# Designing a minibinder for a bacterial transglutaminase-like protein

The target is a transglutaminase-like domain-containing protein from bacteria, and the binder is a 65-residue minibinder.

Target sequence: MISKLNSKLPNVSNSLEYERVEKISLDLQEILEEIYYKSPAGGCYLIGHCLSEILNEYGLVSRKVTGKLALHIKNTNDKYAKYGIINLKGHYIGNYHTWCEVVINNETYIIDPSLKYNKLALKQYFDIKVNNKIPNLVFSKKANTYIYKYIEDISLECQSMSFLKRISTCRINEIVTKTLEKQNNEIRKAS

Starting binder sequence: MTEEEKKKAEKVLQFMIDLIQNFLPDKLPEAKKLKDELRKEGLTASETAKILYEKFLKFTSFPPQ

Computed backbone of the complex, before any changes:
């Protein structure tokens, strides 16, 4: 009796950390949308850097990850919008994509707050509509599905690392600080 | 080149400008001046976008085609 009840209780802790990480990522999206003109599309390395720093500040093990991305194109048979060289049908859009990994109770999740903006840019500037089931925030243990494919490729990191050399440190600090402040305000309201 | 293809190339060129506005705002006046000069010299939107990408935006994940 007690052993069955105890085996279900650890899953409540996992659910709470998952919900916290999800909320942080949604708050980051709101801050980015306040700061940037139209959207922060093209800034996936910056966004991944900021998210991993925020998650680390909350004591979570997180890192930004650079590699390739394929997004299934709506109403096509196996055609993809591609970031990086990928042996799939479709359109080459960009050189790399950056997202994050986060560890929640010894399980590794991918988390990508940038995907909303990739979808918007593909539609607005490239006239490409991706599969409707692709979420605005990817947060999953599965990196490779039919509708999206995340492929780590550290050889692409050199391109993305130059992003931080070009961006103002003040802007990075603004994004991180405002996201932390938004989180702290929500905690105060809940108490 | 079709009218639709020209419109798509103008959207990509606008995306290069929007990227510079967001991530290199101190370079935006220089980039707009270069864009206007290249377009006045007769370069297409696609050719202009490639030059802006190479000069300002190689660090981003979105190269022009």
């Amino acid at each position: 009796m007690i052993s069955k009840l105890n085996s279900k209780l650890p899953n409540v802790s996992n659910s709470l950390e998952y919900e916290r990480v999800e909320k942080i990522s949604l708050d980051l999206q709101e801050i980015l949308e306040e700061i940037y003109y139209k959207s922060p599309a093209g800034g996936c390395y910056l966004i991944g850097h900021c998210l991993s720093e925020i998650l680390n500040e909350y004591g979570l093990v997180s890192r930004k990850v650079t590699g390739k991305l394929a997004l299934h194109i709506k109403n096509t048979n196996d055609k993809y919008a591609k970031y990086g060289i990928i042996n799939l049908k479709g359109h080459y859009i960009g050189n790399y994509h950056t997202w994050c990994e986060v560890v929640i109770n010894n399980e590794t999740y991918i988390i990508d707050p940038s995907l909303k903006y990739n979808k918007l840019a593909l539609k607005q500037y490239f006239d490409i509509k991706v599969n409707n089931k692709i979420p605005n925030l990817v947060f999953s243990k599965k990196a490779n599905t039919y509708i999206y494919k995340y492929i780590e490729d550290i050889s692409l990191e050199c391109q993305s690392m130059s992003f931080l050399k070009r961006i103002s440190t003040c802007r990075i600090n603004e994004i991180v600080t405002k996201t932390l402040e938004k989180q702290n305000n929500e905690i105060r309201k809940a108490s | 080149m079709t009218e639709e293809e020209k419109k798509k190339a103008e959207k990509v060129l606008q995306f290069m400008i929007d990227l510079i506005q967001n991530f290199l705002p101190d370079k935006l006046p220089e980039a707009k001046k270069l864009k206007d000069e290249l377009r006045k010299e007769g370069l297409t939107a696609s050719e202009t976008a490639k030059i802006l990408y190479e000069k300002f935006l190689k660090f981003t994940s979105f190269p022009p085609q």

The binder meets the target along helix 1 and a C-terminal loop. On the target, the site combines the loops at Y36–G43 and Y92–Y96 with helix residues including L46, N118, A121, Y125, F126, F163 and R166. In the starting model, the binder's F15, F23 and F62 fill greasy parts of this surface, D18 pairs with the target's K38, and S61 bonds backbone to backbone with the target's N95.

Structures and outcomes alike are computed, not measured: each verdict on binding reflects how a structure prediction model rated the interface. Each variant is compared with the parent, the best design so far.

## 1. Q21I

The first swap is on helix 1, where the binder's polar Q21 rests against the target's Y37. I21 is greasy and uncharged.

Entry for the Q21I variant. Predicted verdict: equivalent binder. The starting design stays the parent. I21 still packs against Y37, and an aromatic ring can plausibly accept either side chain.

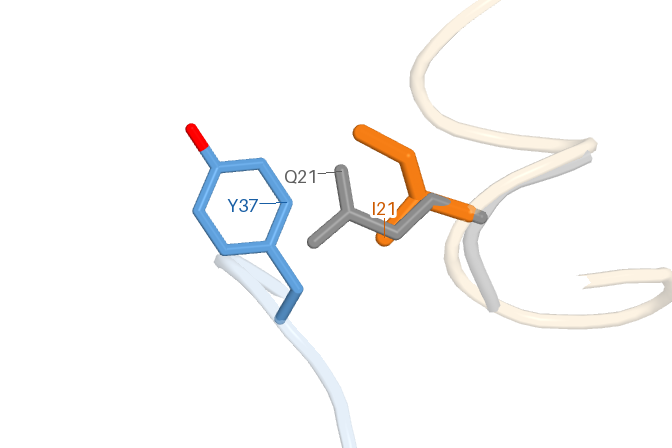
Q21I beside the target's Y37, with the old side chain in gray, the new one in orange and the target's residues in blue. In every panel, a dashed line is a polar contact in that particular model; a bond that most other predictions lack is treated as absent in the text.

## 2. T60F

Position 60 lies in the binder's C-terminal loop. T60 makes only glancing contact with the target's G42, Y96 and F163, and the swap brings in a large aromatic ring.

T60F vs. the parent: stronger, by prediction. It becomes the new parent. F60 now packs on F163, and this aromatic contact probably helps. It comes despite losses elsewhere, including the hydrogen bond from the binder's Y53 to N95.

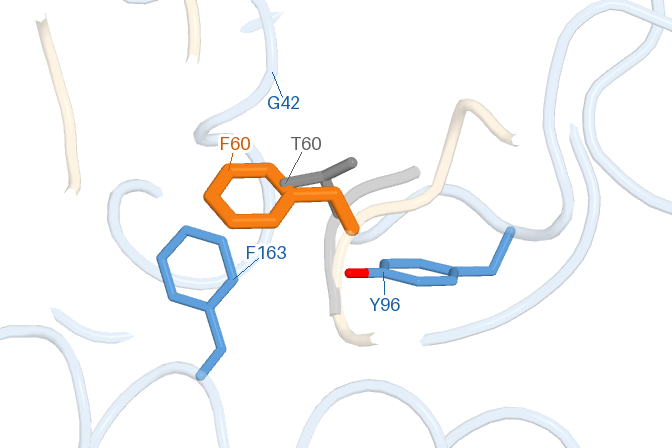
T60F with the target's G42, Y96 and F163.

## 3. D36S + S61D

D36, on helix 2, has no steady target contact. S61, in the C-terminal loop, packs on the target's Y96, shares a backbone-backbone hydrogen bond with N95, and reaches the backbones of N95 and Y96 with its side chain. The swaps remove one acid and add another.

Status of D36S + S61D: predicted affinity diminished versus the parent, which is kept. D61 keeps the backbone pairing and touches C44 as well as Y96, but its side-chain hydrogen bonds are gone. Their loss may contribute, as may the binder's F23 losing contact with F163. The pair was tested together, so neither swap can be blamed alone.

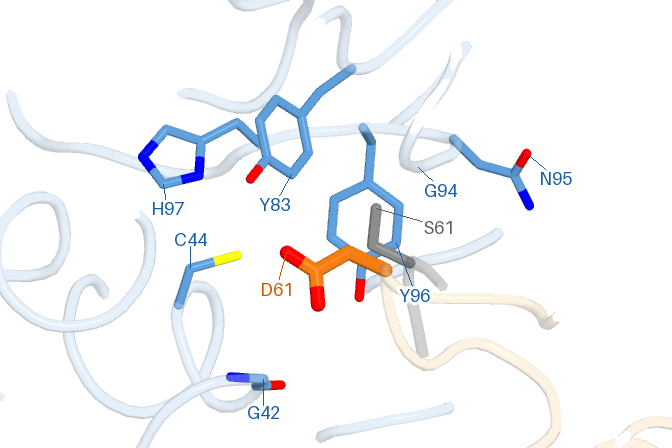
S61D with the target's G42, C44, Y83, G94, N95, Y96 and H97.

## 4. F15N + F23L

Both residues are helix 1 aromatics. F15 packs on the target's Y125 and F126. F23 sits among Y36, P40, G42, G43, L46, F163 and I167. One swap puts in a polar side chain, the other a smaller greasy one.

Our model suggests that F15N + F23L strongly hinders recognition of the target. The parent is unchanged. The predicted placement is too uncertain to read new contacts from. Losing two aromatic side chains at once is a likely factor, but this variant can't divide the damage between them.

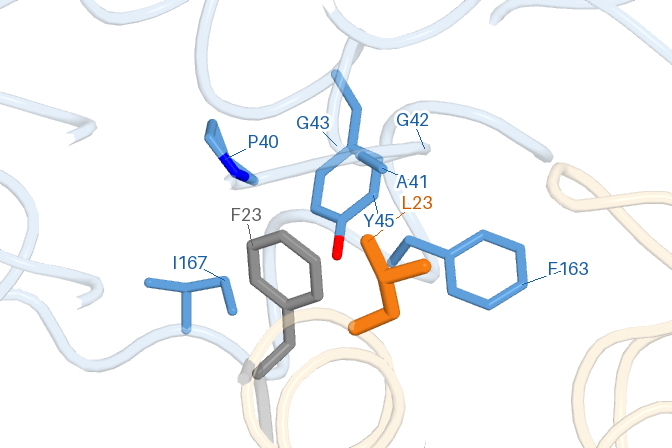
F23L with the target's P40, A41, G42, G43, Y45, F163 and I167.

## 5. L24P

L24 follows helix 1, at the start of a loop, and packs on the target's R166. Proline is smaller and more rigid.

The L24P variant's predicted affinity probably sinks below the parent's, so L24 stays. P24 hardly reaches R166, and F23 loses its packing on G42 and L46. The binder's D18 and Y53 regain contacts with K38 and N95, but these apparently don't compensate for the weakened packing.

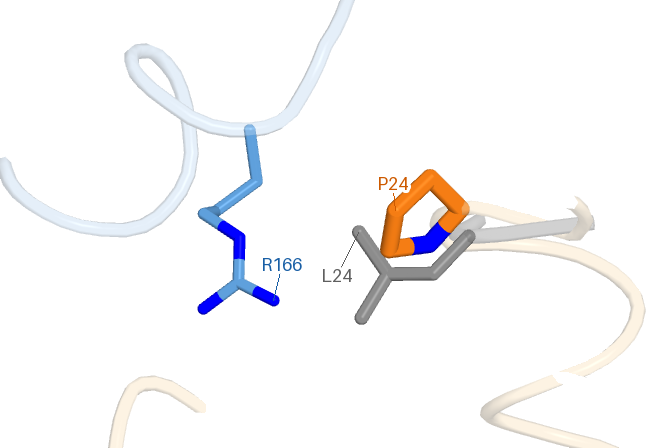
L24P beside the target's R166.

## 6. L19M + P63S

L19, on helix 1, packs on the target's G42. P63, in the C-terminal loop, packs on N95. Methionine is a flexible, greasy replacement for leucine, while serine is small and polar.

L19M + P63S, compared with the parent, is predicted to enhance affinity for the target. Both swaps are carried forward. M19 only grazes A41 and G42, while S63 gives up the N95 packing for a backbone-backbone hydrogen bond with I93. That new bond may help, since proline's backbone has less hydrogen-bonding capacity than serine's. The individual contributions remain unresolved.

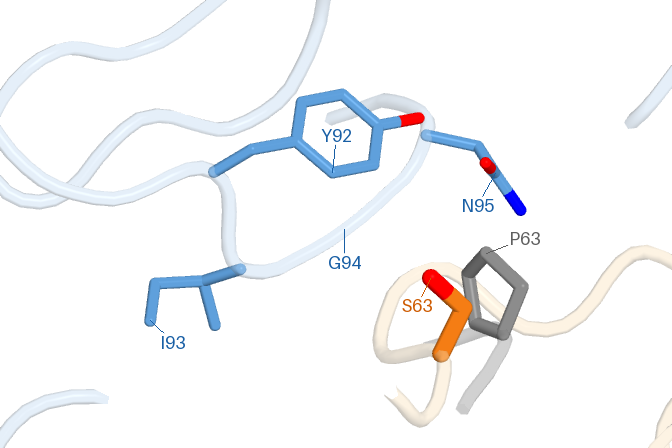
P63S with the target's Y92, I93, G94 and N95.

## 7. D18M + L24W

D18, on helix 1, forms a salt bridge with the target's K38 and a hydrogen bond to Y125. L24 again packs on R166. The variant replaces the acid with a neutral, greasy side chain and the leucine with a bulky aromatic.

Entry for the D18M + L24W variant. Predicted verdict: impaired binder. The parent stands. M18 packs on K38 and S39 but can't replace the charge pairing, a plausible cost. W24 still packs on R166. The binder's K11 also loses its salt bridge with D127, and the two swaps' effects can't be separated.

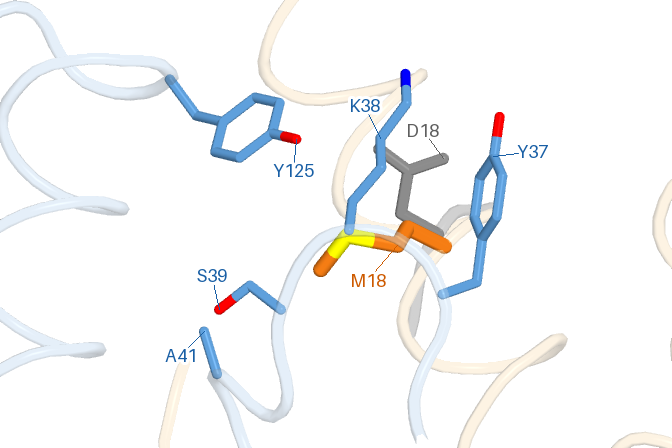
D18M with the target's Y37, K38, S39, A41 and Y125.

## 8. F23L

This variant tests F23L alone. In the parent, F23 packs on the target's Y36, P40, G42, G43, L46 and F163.

F23L vs. the parent: weaker, by prediction. F23 is retained. L23 keeps only Y36 and F163, though the binder's F60 gains contact with A41. The smaller, non-aromatic side chain probably fills less of this pocket.

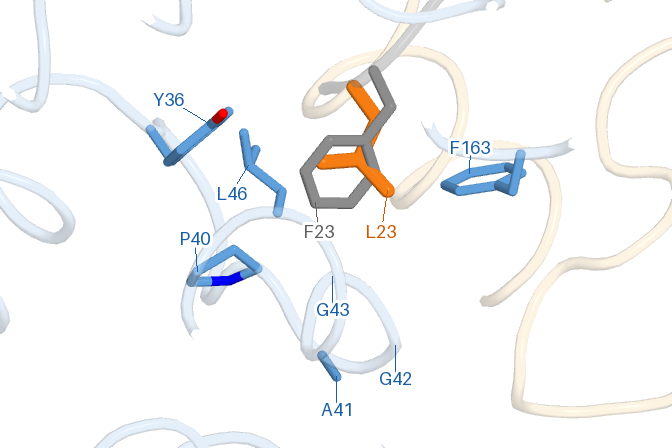
F23L with the target's Y36, P40, A41, G42, G43, L46 and F163.

## 9. S61L

S61 packs on the target's Y96 and pairs backbone to backbone with N95. Here a larger, greasy side chain replaces the small polar one.

Status of S61L: predicted affinity greatly diminished versus the parent, which is unchanged. L61 keeps the N95 pairing and packs on G42, C44, Y83 and H97. The contact list alone doesn't explain so large a drop. One possibility is that the added bulk is poorly tolerated here.

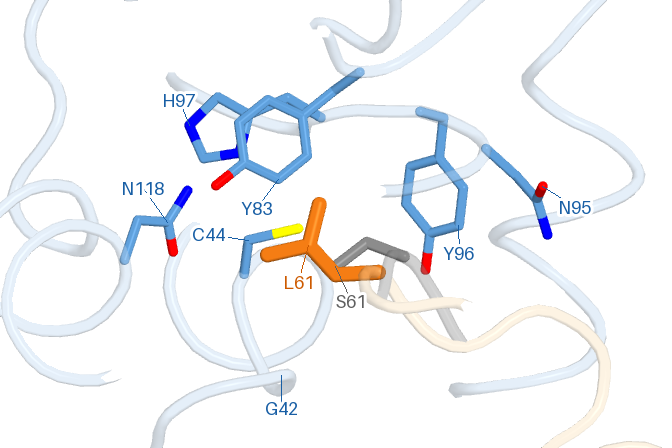
S61L with the target's G42, C44, Y83, N95, Y96, H97 and N118.

## 10. K58R

K58 sits in the loop after helix 3, and its backbone hydrogen-bonds to the target's R166. The swap keeps the positive charge.

Our model suggests that K58R does not appreciably affect recognition of the target. K58 remains in the parent. R58 makes only slight contact with N95 and R166, and the backbone bond is gone. That bond may therefore matter little.

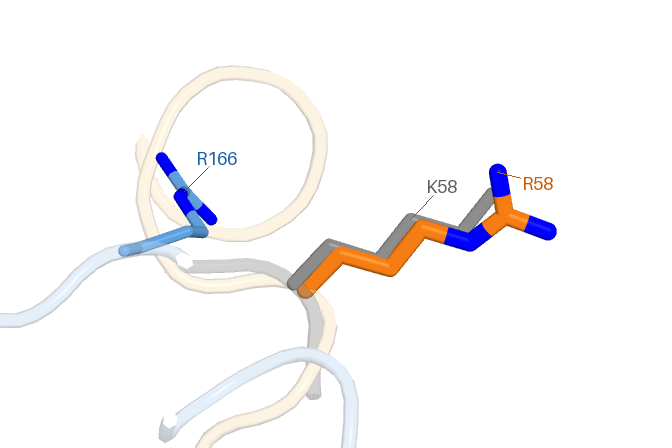
K58R beside the target's R166.

## 11. L24F + Q65P

L24 packs on the target's R166, and Q65, the binder's last residue, packs on Y92. The swaps introduce an aromatic ring and a proline.

The L24F + Q65P variant's predicted affinity probably stays level with the parent's, and neither swap is adopted. F24 holds R166 and adds F163 and I167, while P65 has no steady contact. The binder's E4 also comes near D127, a like charge. Gains and losses may offset each other, but the pair leaves that unproven.

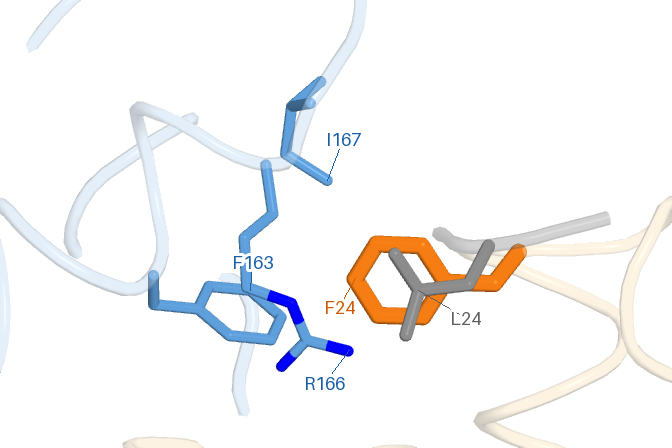
L24F with the target's F163, R166 and I167.

## 12. S61R

Position 61 now receives a long, positively charged side chain. The parent's S61 packs on the target's Y96 and pairs with N95 through the backbone.

S61R, compared with the parent, is predicted to reduce affinity for the target by a large margin. S61 stays. R61 keeps the backbone pairing and adds many contacts, including hydrogen bonds to H97 and N118. Yet the binder's F62 loses its packing on N118 and A121, so the larger side chain may disturb a useful neighbor.

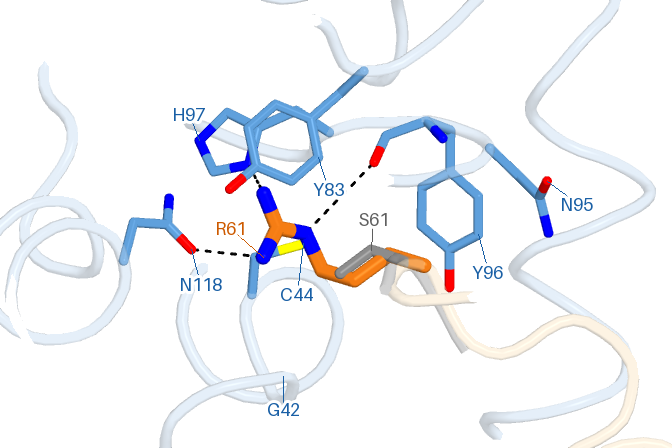
S61R with the target's G42, C44, Y83, N95, Y96, H97 and N118.

## 13. K11Y + M19F

Both positions are on helix 1. K11 packs on the target's Y125 and forms a salt bridge with D127, while M19 lightly touches A41 and G42. Both swaps bring in aromatic rings.

Entry for the K11Y + M19F variant. Predicted verdict: severely impaired binder. The parent keeps K11 and M19. Y11 still packs on Y125 but, being neutral, can't keep the salt bridge. F19 packs on G42 and F163, while F60 loses F163. The lost charge pair may contribute, though the swaps' shares are unknown.

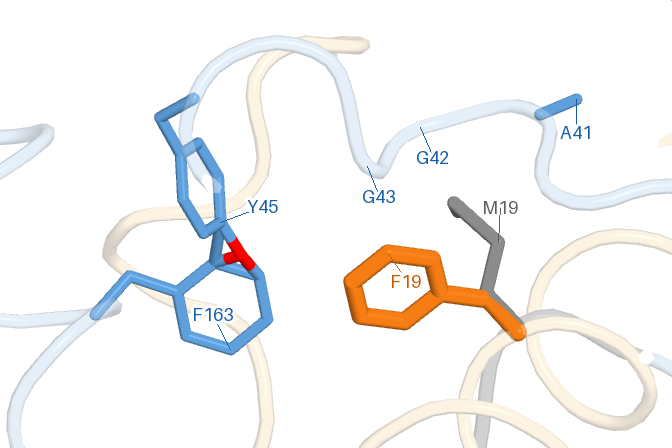
M19F with the target's A41, G42, G43, Y45 and F163.

## 14. K32L + K58G

K32, on helix 2, has no steady target contact. K58 offers its backbone hydrogen bond to the target's R166. Leucine removes one charge, and glycine removes a whole side chain.

K32L + K58G vs. the parent: about equivalent, by prediction. The parent is kept. L32 also makes no steady contact, and G58 loses the bond to R166, while the binder's F59 gains packing on F163. With little direct contact at stake, a small net effect is plausible.

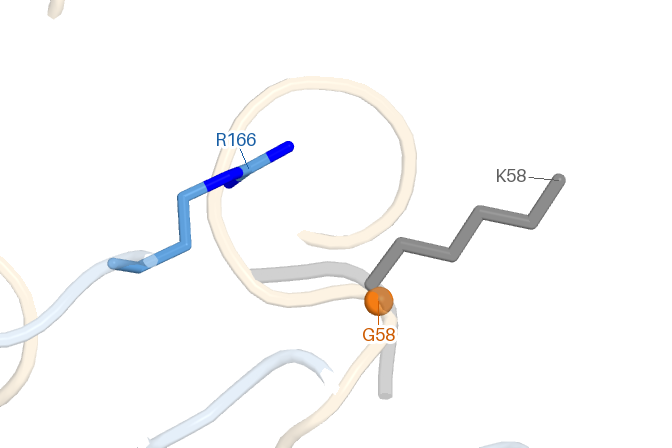
K58G beside the target's R166.

## 15. F15I + F59R

F15, on helix 1, packs on the target's A41, A121, Y125 and F126. F59, in the C-terminal loop, packs on Q159 and S162 and makes a backbone hydrogen bond to Y96. The swaps replace one aromatic with a smaller greasy residue and the other with a charged one.

Status of F15I + F59R: predicted affinity diminished versus the parent, which is retained. I15 holds only Y125. R59 keeps the backbone bond but shifts its packing to C158 and F163. The reduced coverage by I15 is a likely factor, though F59R may share the blame.

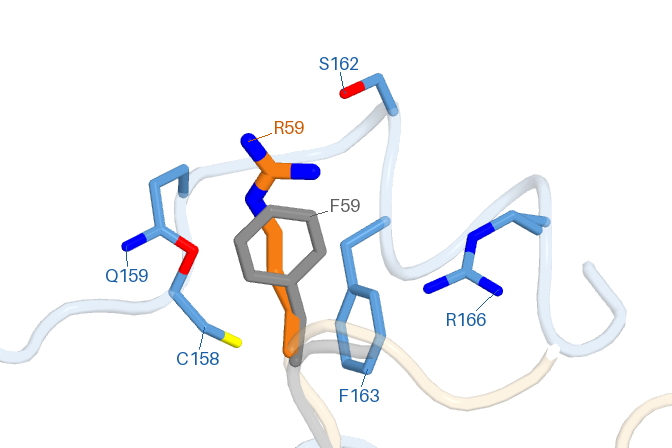
F59R with the target's C158, Q159, S162, F163 and R166.

## The best design

The overall best is the starting binder with T60F + L19M + P63S, predicted to bind better than the start.

Final binder sequence: MTEEEKKKAEKVLQFMIDMIQNFLPDKLPEAKKLKDELRKEGLTASETAKILYEKFLKFFSFSPQ

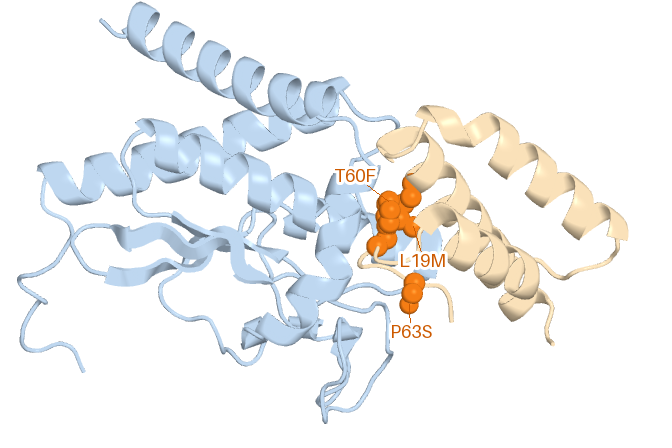
The whole final complex, with the target in pale blue, the binder in pale orange and the side chains that differ from the start as orange spheres.

## What this target wants from a binder

The predictions favor large aromatics against the target's greasy surface. F23 has the clearest support: leucine alone weakens the design. F15 looks similar, but both of its replacements came with other swaps. At position 60, phenylalanine is favored for its reach to F163.

They also favor keeping charges matched: D18 opposite K38, and K11 opposite D127. Neutral replacements accompany losses at both positions, though never in isolation.

Position 61 calls for something small. Aspartate, leucine and arginine all fare worse than serine, even though all keep the backbone pairing with N95. More contacts there do not mean better predicted binding. At position 63, serine is a reasonable choice, with its benefit still tied to L19M.

Position 24 favors a greasy side chain that packs on R166. Proline is best avoided, phenylalanine looks tolerable, and tryptophan remains unresolved. Positions 21 and 58 appear forgiving, so they offer room for change but little sign of gain.